User: The target is the regulatory protein ArsR from Caldicellulosiruptor: MTRLNEILYALSDTTRLRILNILAHREQNVSSLVHLIQESQPKVSRHLAYLKNVGLIEARNHAQKRIYSIKEDVFEKYPFLKALIQDLAKVDIFANDLRLLSSLS
The starting binder is an antibody Fv: VH: QVQLVQSGAEVKKPGSSVKVSCKASGYSSRGTYVSWVRQAPGQGLEYLGIINALLGSTNYNEKFKGRVTITADKSTSTAYMELSSLRSEDTAVYYCARLNMSIESPNYNQYVWGQGTMVTVSS VL: DVVMTQSPLSLPVTLGQPASISCRSSQSLLHSMGKTNVYWFQQRPGQSPRRLIYEVSKRDSGVPDRFSGSGSGTDFTLKISRVEAEDVGVYYCMQFDPLSSTFGQGTKLEIK

Predicted starting complex, target first:
Amino acid sequence: MTRLNEILYALSDTTRLRILNILAHREQNVSSLVHLIQESQPKVSRHLAYLKNVGLIEARNHAQKRIYSIKEDVFEKYPFLKALIQDLAKVDIFANDLRLLSSLS
Amino acid sequence: QVQLVQSGAEVKKPGSSVKVSCKASGYSSRGTYVSWVRQAPGQGLEYLGIINALLGSTNYNEKFKGRVTITADKSTSTAYMELSSLRSEDTAVYYCARLNMSIESPNYNQYVWGQGTMVTVSS
Amino acid sequence: DVVMTQSPLSLPVTLGQPASISCRSSQSLLHSMGKTNVYWFQQRPGQSPRRLIYEVSKRDSGVPDRFSGSGSGTDFTLKISRVEAEDVGVYYCMQFDPLSSTFGQGTKLEIK
């Protein structure tokens, strides 16, 4: 299975799309994502591991917290992903996530 | 500390376009937003739109849809706002503003404005 | 679109007296988590705006503690406990939203 096929399959889940949309706008730790998405932490952590394994997101440590972000080159490698995320902002569930994201600090 | 420097004042004829630049000194960062806001002489602030500096995605005030284009060049740390089909009513000071939401950044949660760019539209 | 309505639009104040500026949104800005992204800006004569308050009530770095923000839902307030000469300018509320942001009309604060 090609890397592209793996990415497309990863995008077939609404929660993973919500995570990607959120991380495309601002990096987050797990607790913030759990708070935003209103799913259990084990479930959110499994989705993060999946997205990281297929190469869409990366993690690093800062102040003893693990911070997740979109991999910097992913939009250059997969321009369709940029277009997809831009279009997600037109769909209510994803637009609401961005509203909540801007109210968190 | 981030400094925002905008391009100089411009005088334009009706029907033409203007492109204003906004350069940030500093680093490329994830979670940075650049907004564009204008202020007509003696009037209040009017929001034009926003760009996510990493993704390149934009959202515009519907009043300006079709006339405004916001872009960013990550390699030069510069954002641009282009307004087409200029009218005398577009005479204003145009500001950029940057919100930095990169957690590791020393400028986290800073909301910084550029100095403003006067655009005059006259026949 | 959300409309932000300020009152008063002109606010003459005696030095050392308190000042209060109201901002009302056309729809509730309260989310399920109780967070609201309302900013307050100060624009001194001839200068670019400066953010004073974020998230309704949190002061930006370097903003004097005589400035305070409060409110929820549709009603938000900026208060200055004791007005100083340097506070002259126009104050704007704004709802911040990456999809759509809007400013109030502004309140011009003057010393009588």
């Amino acid at each position: 299975m090609t890397r592209l096929n793996e990415i497309l399959y990863a995008l077939s889940d609404t929660t993973r799309l919500r995570i990607l949309n959120i991380l495309a706008h601002r990096e987050q730790n797990v607790s913030s994502l759990v708070h935003l998405i209103q799913e259990s932490q084990p479930k959110v952590s499994r989705h993060l591991a999946y997205l990281k394994n297929v190469g869409l997101i990366e993690a690093r440590n800062h102040a003893q917290k693990r911070i997740y972000s979109i991999k910097e080159d992913v939009f250059e490698k997969y321009p369709f992903l940029k277009a997809l995320i831009q279009d997600l902002a037109k769909v209510d569930i994803f637009a609401n996530d961005l509203r909540l994201l801007s109210s968190l600090s | 500390q981030v400094q925002l420097v905008q391009s100089g004042a411009e005088v334009k004829k009706p029907g033409s376009s203007v492109k204003v630049s906004c350069k940030a000194s500093g680093y490329s960062s994830r979670g940075t937003y650049v907004s564009w806001v204008r202020q007509a002489p003696g009037q209040g602030l009017e929001y034009l739109g926003i760009i996510n500096a990493l993704l390149g995605s934009t959202n515009y005030n519907e009043k300006f849809k079709g006339r405004v284009t916001i872009t960013a060049d990550k390699s030069t740390s510069t954002a641009y706002m282009e307004l087409s089909s200029l009218r005398s009513e577009d005479t204003a000071v145009y500001y950029c503003a940057r919100l930095n939401m990169s957690i590791e950044s020393p400028n986290y949660n800073q909301y910084v404005w550029g100095q403003g760019t006067m655009v005059t539209v006259s026949s | 679109d959300v409309v932000m309505t300020q009152s008063p639009l002109s606010l003459p104040v005696t030095l050392g007296q308190p000042a209060s500026i109201s901002c009302r949104s056309s729809q509730s800005l309260l989310h399920s988590m109780g967070k609201t992204n309302v900013y307050w800006f100060q624009q001194r004569p001839g200068q670019s705006p400066r953010r004073l308050i974020y998230e309704v009530s949190k002061r930006d770095s370097g903003v004097p503690d005589r400035f305070s923000g409060s409110g929820s839902g549709t009603d938000f307030t900026l208060k200055i406990s004791r007005v100083e000469a340097e506070d002259v300018g126009v104050y704007y509320c704004m709802q911040f939203d990456p999809l759509s942001s809007t400013f109030g009309q502004g309140t011009k604060l003057e010393i009588k």
Where does it sit?

Reply: The heavy chain meets a charged patch around target Glu27 and Arg60, and a hydrophobic one around target Phe75 and Ile85. The light chain lies mainly along the target's last helix and tail. Numbering is sequential along each chain. All structures and effects on binding here are computed predictions, unconfirmed by measurement.

User: What does light Ser28Arg, in CDR-L1, do?

Reply: Its predicted effect is negative, so the start remains the running best. The serine has no steady contact with the target, and the arginine design cannot be placed reliably, leaving the loss unexplained.

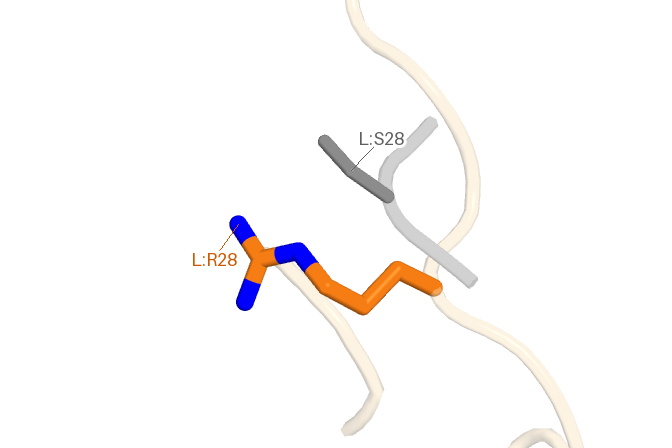
Light Ser28Arg, with no target residue near enough to draw; close-ups show the old side chain gray, the new one orange and target residues blue. Dashes in these pictures mark polar contacts in a single prediction; some don't hold up in repeat predictions, and the text doesn't count them.

User: What about heavy Glu104Ser in CDR-H3 with light Pro98Asn in CDR-L3?

Reply: The predicted effect is strongly positive, and this design becomes the running best. Heavy Glu104 forms a salt bridge with target Arg60. Serine instead hydrogen-bonds to both target Arg60 and Glu27, and still rests against target His62. A small neutral hydroxyl may suit a spot flanked by opposite charges. Light Pro98 packs against target Ser102, whereas asparagine only grazes target Leu98 and Ser102. Since the changes arrive together, neither takes sole credit.

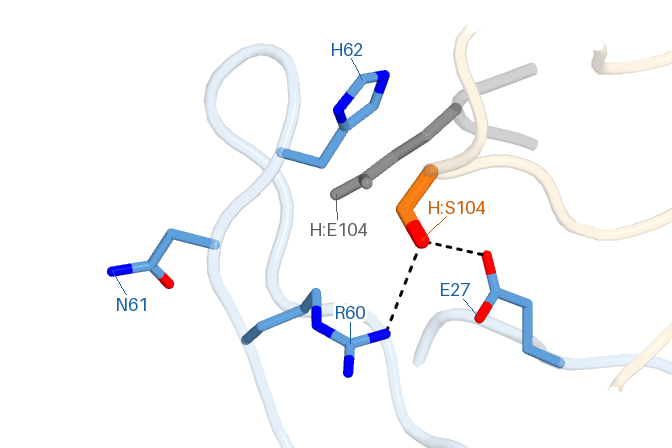
Heavy Glu104Ser with target Glu27, Arg60, Asn61 and His62.

User: And heavy Ser104Thr on that design?

Reply: This is neutral in the predictions, so serine stays. Threonine keeps the hydrogen bonds to target Glu27, loses the one to target Arg60, and adds packing against target Glu27 and Ile67, apparently an even trade.

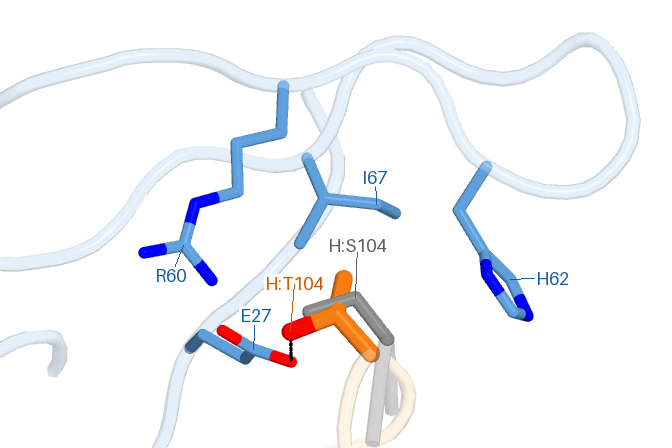
Heavy Ser104Thr with target Glu27, Arg60, His62 and Ile67.

User: How does heavy Pro106Glu, further along CDR-H3, fare?

Reply: The predicted effect is neutral, and proline is retained. Neither residue makes lasting contact with the target, which may be why the added charge matters little.

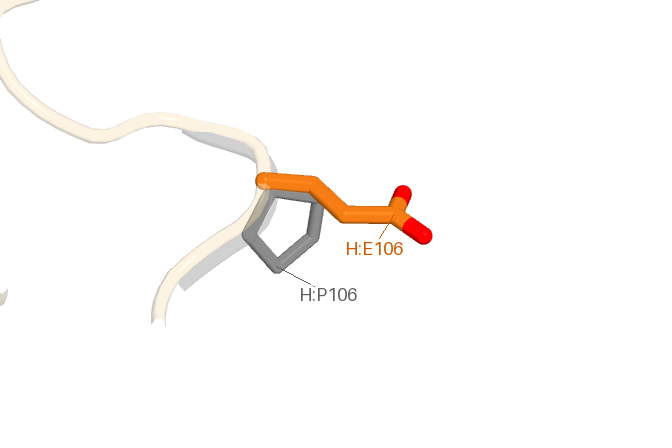
Heavy Pro106Glu, with no target residue close enough to show.

User: What happens with heavy Ser105Arg in CDR-H3 and light Asn37Thr in CDR-L1?

Reply: The pair has a strongly negative predicted effect and is dropped. In the running best, heavy Ser105 only brushes target Glu27, while light Asn37 hydrogen-bonds to the backbone of target Ser102. The new design has no dependable structure, so the cause could be the bulky arginine, the missing amide or both.

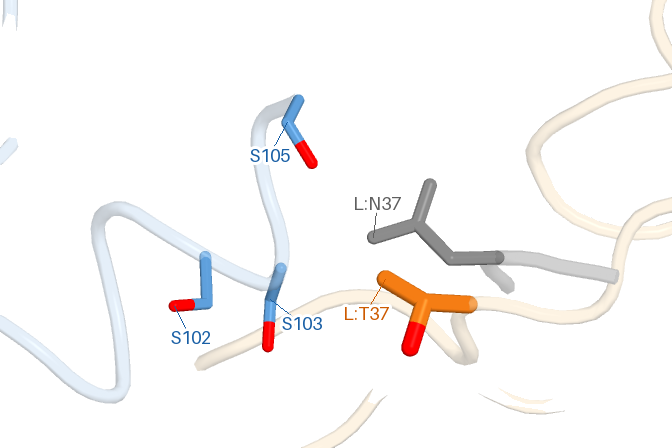
Light Asn37Thr with target Ser102, Ser103 and Ser105.

User: And heavy Ser28Asn in CDR-H1 with light Asn37Leu?

Reply: Again the predicted effect is strongly negative, and neither is kept. Both original residues make hydrogen bonds, heavy Ser28 to target Glu72 and light Asn37 to target Ser102. Leucine's side chain cannot form one, but the new arrangement is uncertain and neither change is isolated.

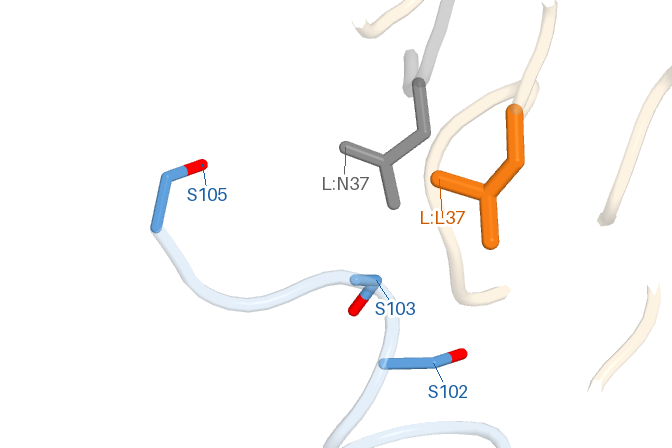
Light Asn37Leu with target Ser102, Ser103 and Ser105.

User: What does heavy Asn52Ser do in CDR-H2?

Reply: It comes out negative in the predictions, so asparagine stays. The amide hydrogen-bonds to the backbone of target Ala24, while serine, perhaps too short, finds no steady partner. Heavy Ser28 and Arg30 also lose hydrogen bonds to target Glu72, and gains elsewhere apparently do not compensate.

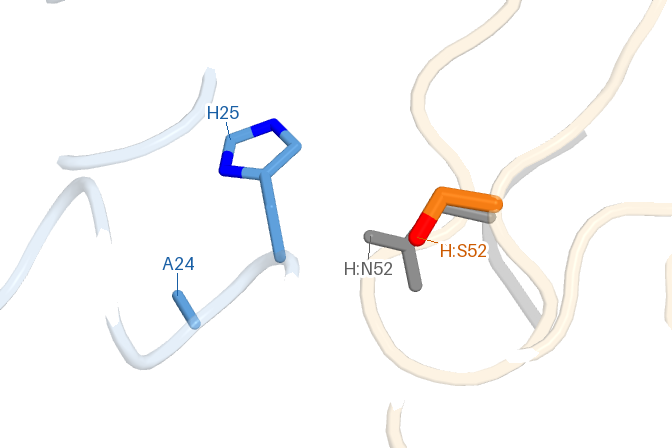
Heavy Asn52Ser with target Ala24 and His25.

User: How about light Asn98Leu?

Reply: The predicted effect is positive, making this the running best. Where asparagine hardly reaches the target's last helix, leucine packs against target Leu101 and Ser102 and makes a backbone hydrogen bond to the latter. A larger hydrophobic side chain plausibly fits this surface better. The heavy chain also shifts, gaining hydrogen bonds to target Arg26 and Lys82 while losing those to target Glu72 and Ala24.

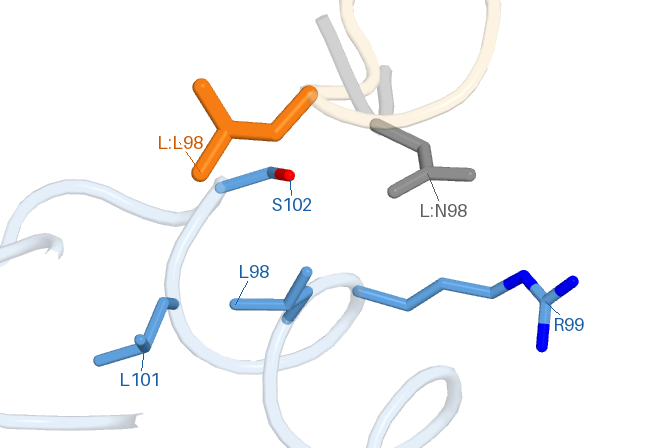
Light Asn98Leu with target Leu98, Arg99, Leu101 and Ser102.

User: What about light Glu55Phe, in CDR-L2?

Reply: Predicted binding is essentially unchanged, and glutamate remains. It touches target Leu104 and hydrogen-bonds to its backbone. Phenylalanine gives up that bond to lie along target Ser103, Leu104 and Ser105, so broader packing may offset the loss.

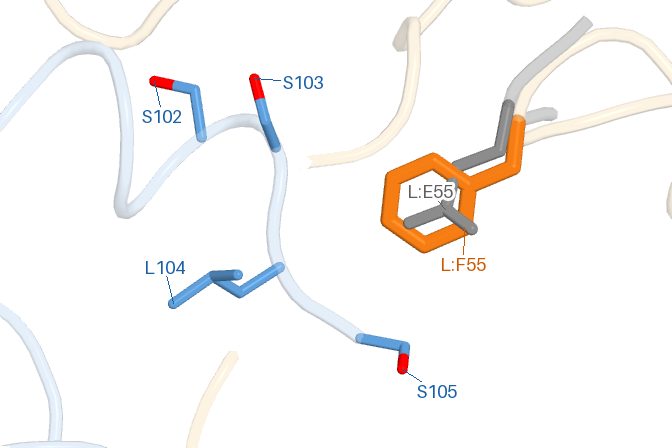
Light Glu55Phe with target Ser102, Ser103, Leu104 and Ser105.

User: And heavy Ser104Asp?

Reply: Here the predicted effect is negative, so serine holds its place. Aspartate forms a salt bridge with target Arg60 and a hydrogen bond to target His62, but puts a negative charge beside target Glu27, where serine makes hydrogen bonds. Repulsion is a likely reason, and it fits the series: designs with serine or threonine here rank above their counterparts with an acid.

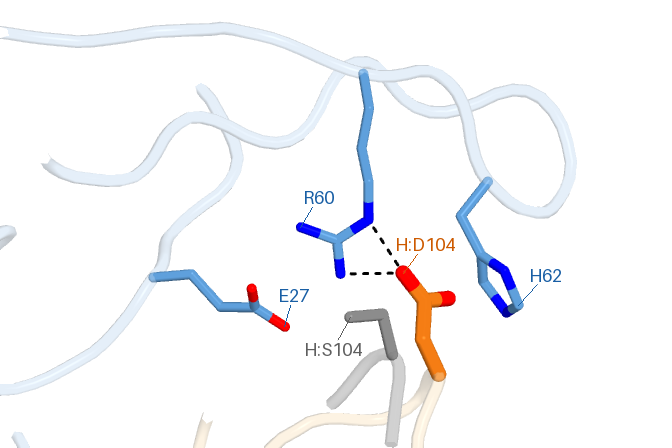
Heavy Ser104Asp with target Glu27, Arg60 and His62.

User: What comes of light Tyr39Ile in CDR-L1 together with light Glu55Arg?

Reply: Their combined predicted effect is neutral, and neither carries forward. Isoleucine loses the tyrosine's faint contact with target Leu104. Arginine exchanges the glutamate's hold on that residue for packing against target Ser105. The tail seems to accept several arrangements here.

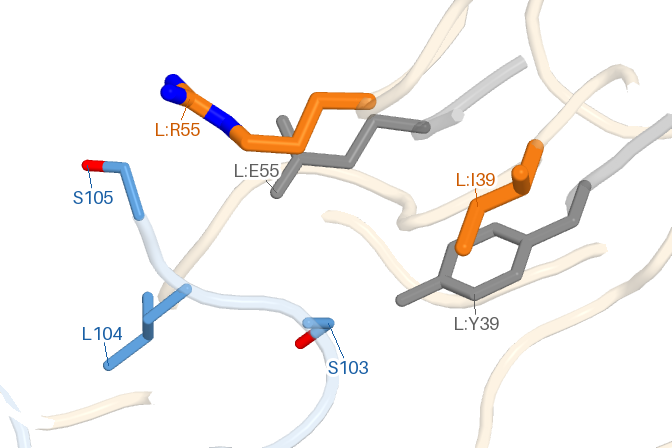
Light Glu55Arg and light Tyr39Ile with target Ser103, Leu104 and Ser105.

User: How does light Met33Asn, in CDR-L1, compare?

Reply: With a positive predicted effect, it becomes the running best. Methionine lies against target His35, Leu36 and Leu100, while asparagine keeps only the last, so local contacts do not explain the gain. The smaller polar residue may let the antibody settle differently: heavy Asn52 now hydrogen-bonds to the backbone of target His25, heavy Ile103 meets target Ile67, and light Tyr54 meets target Leu104.

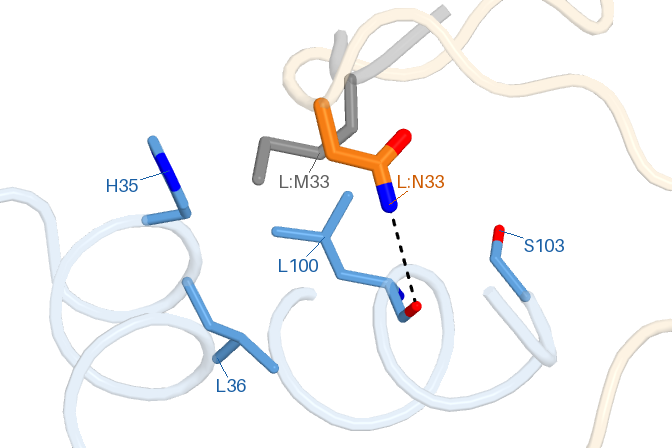
Light Met33Asn with target His35, Leu36, Leu100 and Ser103.

User: What about heavy Ser102Arg in CDR-H3 with light Asn37Thr?

Reply: The predicted effect is neutral, leaving the running best as it is. Arginine replaces a hydrogen bond to target Glu27 with a salt bridge, but approaches the positive target Arg60. Threonine loses the asparagine's hydrogen bonds to target Ser102 and Ser103. The changes may cancel, or both may be mild. Either way, light Thr37 does not always bring a large predicted loss.

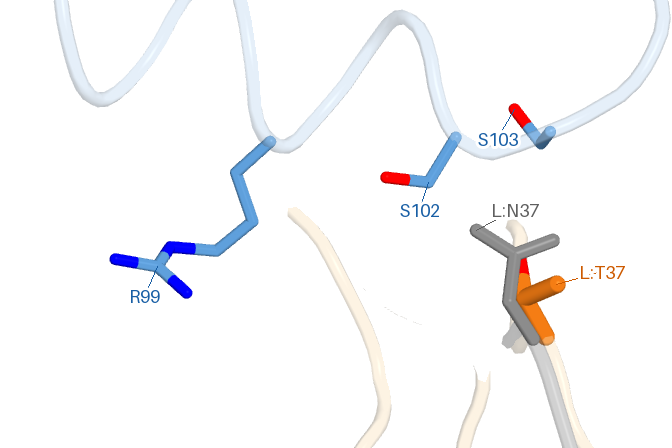
Light Asn37Thr with target Arg99, Ser102 and Ser103.

User: And heavy Ile103Arg, in CDR-H3?

Reply: That change is strongly negative in the predictions and is discarded. Isoleucine packs against target Glu27 and Ile67 and makes a backbone hydrogen bond to that glutamate. Arginine loses all of this and merely skims target Leu104 and Ser105. Despite the nearby acid, the position seems to need a compact hydrophobic residue to seat the loop.

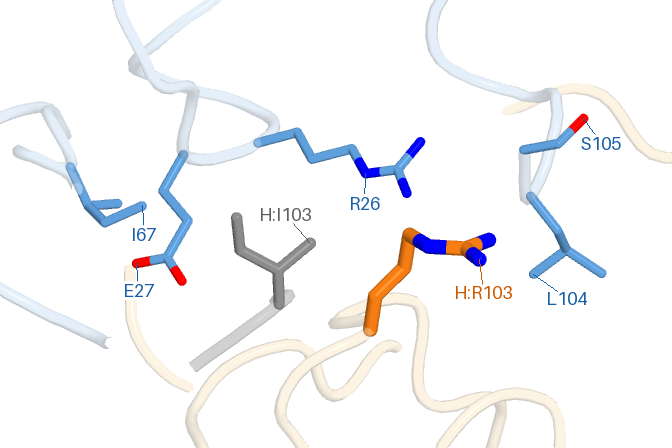
Heavy Ile103Arg with target Arg26, Glu27, Ile67, Leu104 and Ser105.

User: What does light His31Leu do in CDR-L1?

Reply: It has a neutral predicted effect, so histidine stays. Both residues rest on target Leu100, and leucine's extra contact with target Arg99 brings no evident benefit.

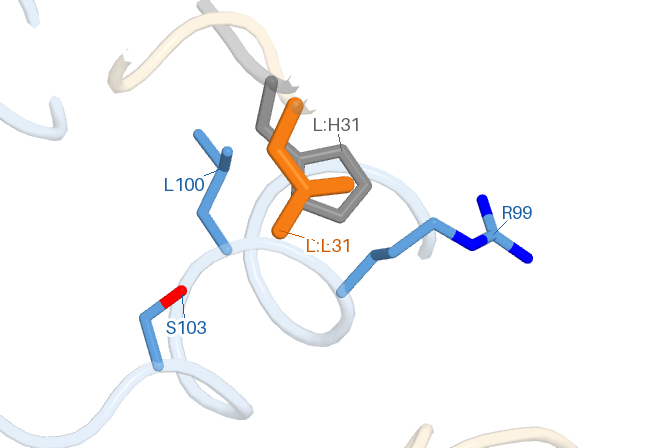
Light His31Leu with target Arg99, Leu100 and Ser103.

User: How about heavy Asn59Pro, in CDR-H2?

Reply: The prediction is again neutral, and the change is not kept. Asparagine only grazes target Ala89 and proline has no steady contact, suggesting little is at stake at this edge.

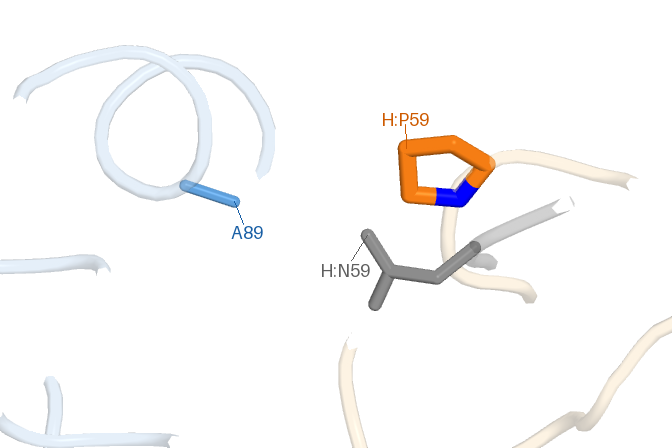
Heavy Asn59Pro with target Ala89.

User: And heavy Met101Phe, in CDR-H3?

Reply: The predicted effect is negative, so methionine remains. Both residues pack against target Arg26, Ser102 and Leu104 and make a backbone hydrogen bond to that arginine, so their own contacts do not explain the difference. Light His31 does lose touch with target Leu100, hinting that the rigid ring is harder to accommodate.

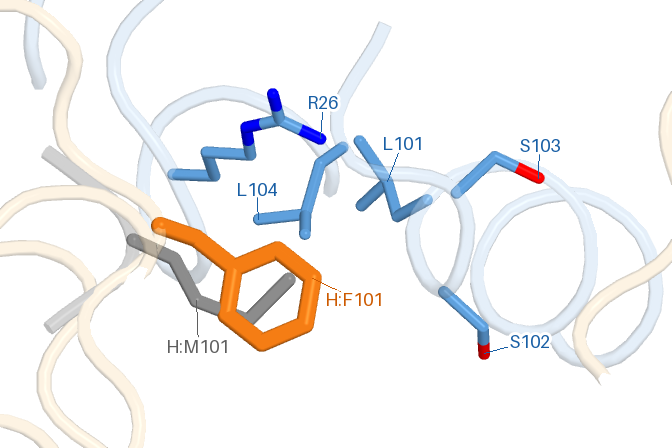
Heavy Met101Phe with target Arg26, Leu101, Ser102, Ser103 and Leu104.

User: What about heavy Ser57Pro in CDR-H2 with light Glu55Arg?

Reply: Together they are neutral in predicted effect, and neither is adopted. Serine brushes target His25 and Gln86, and proline only the latter. At light 55, the hydrogen bond moves from the backbone of target Leu104 to that of target Ser103, again suggesting that either charge is tolerated.

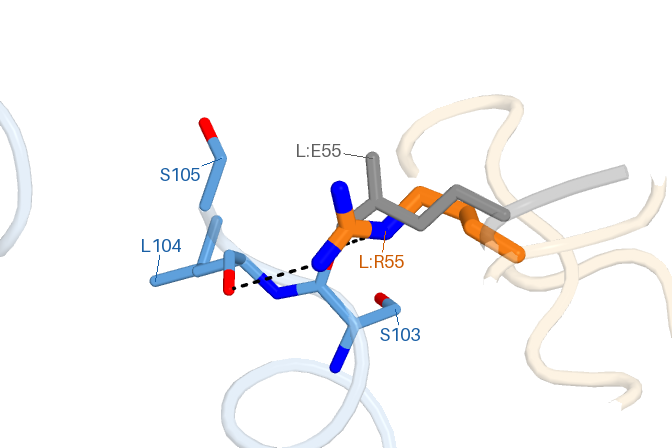
Light Glu55Arg with target Ser103, Leu104 and Ser105.

User: Which design ranks highest overall?

Reply: It carries heavy Glu104Ser, light Met33Asn and light Pro98Leu, reached by way of asparagine. Against the start, the predicted effect is strongly positive, and the interface is modelled with confidence. Its sequence is: VH: QVQLVQSGAEVKKPGSSVKVSCKASGYSSRGTYVSWVRQAPGQGLEYLGIINALLGSTNYNEKFKGRVTITADKSTSTAYMELSSLRSEDTAVYYCARLNMSISSPNYNQYVWGQGTMVTVSS VL: DVVMTQSPLSLPVTLGQPASISCRSSQSLLHSNGKTNVYWFQQRPGQSPRRLIYEVSKRDSGVPDRFSGSGSGTDFTLKISRVEAEDVGVYYCMQFDLLSSTFGQGTKLEIK

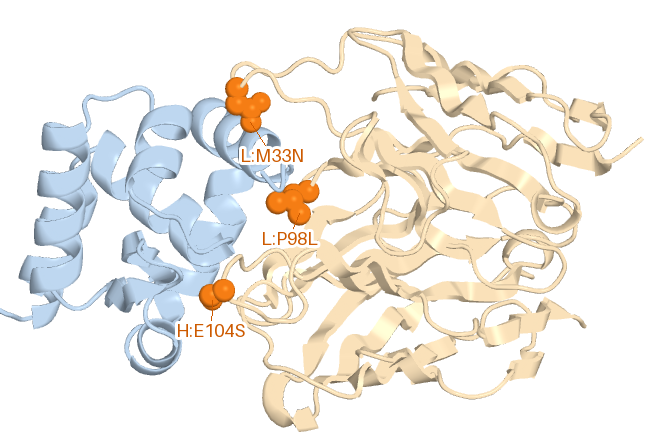
The whole final complex, with the target pale blue, the binder pale orange and side chains that differ from the start as orange spheres.

User: What does this target want from a binder?

Reply: The predictions favor a CDR-H3 seated against target Arg26 and Glu27, with flexible methionine at heavy 101, hydrophobic isoleucine at heavy 103 and a small hydroxyl residue at heavy 104. Nearby, they favor asparagine at heavy 52 to reach the target backbone. Along the target's last helix and tail, they prefer leucine to asparagine at light 98 and asparagine to methionine at light 33. Light Asn37 supplies hydrogen bonds there, though its own contribution is never isolated, while light 31 and 55 tolerate substitution.

The predictions argue against an acid at heavy 104, arginine at heavy 103 or light 28, phenylalanine at heavy 101 and serine at heavy 52. Where target Glu27 and Arg60 lie side by side, they show no advantage for added charge and favor neutral hydrogen bonding with close packing.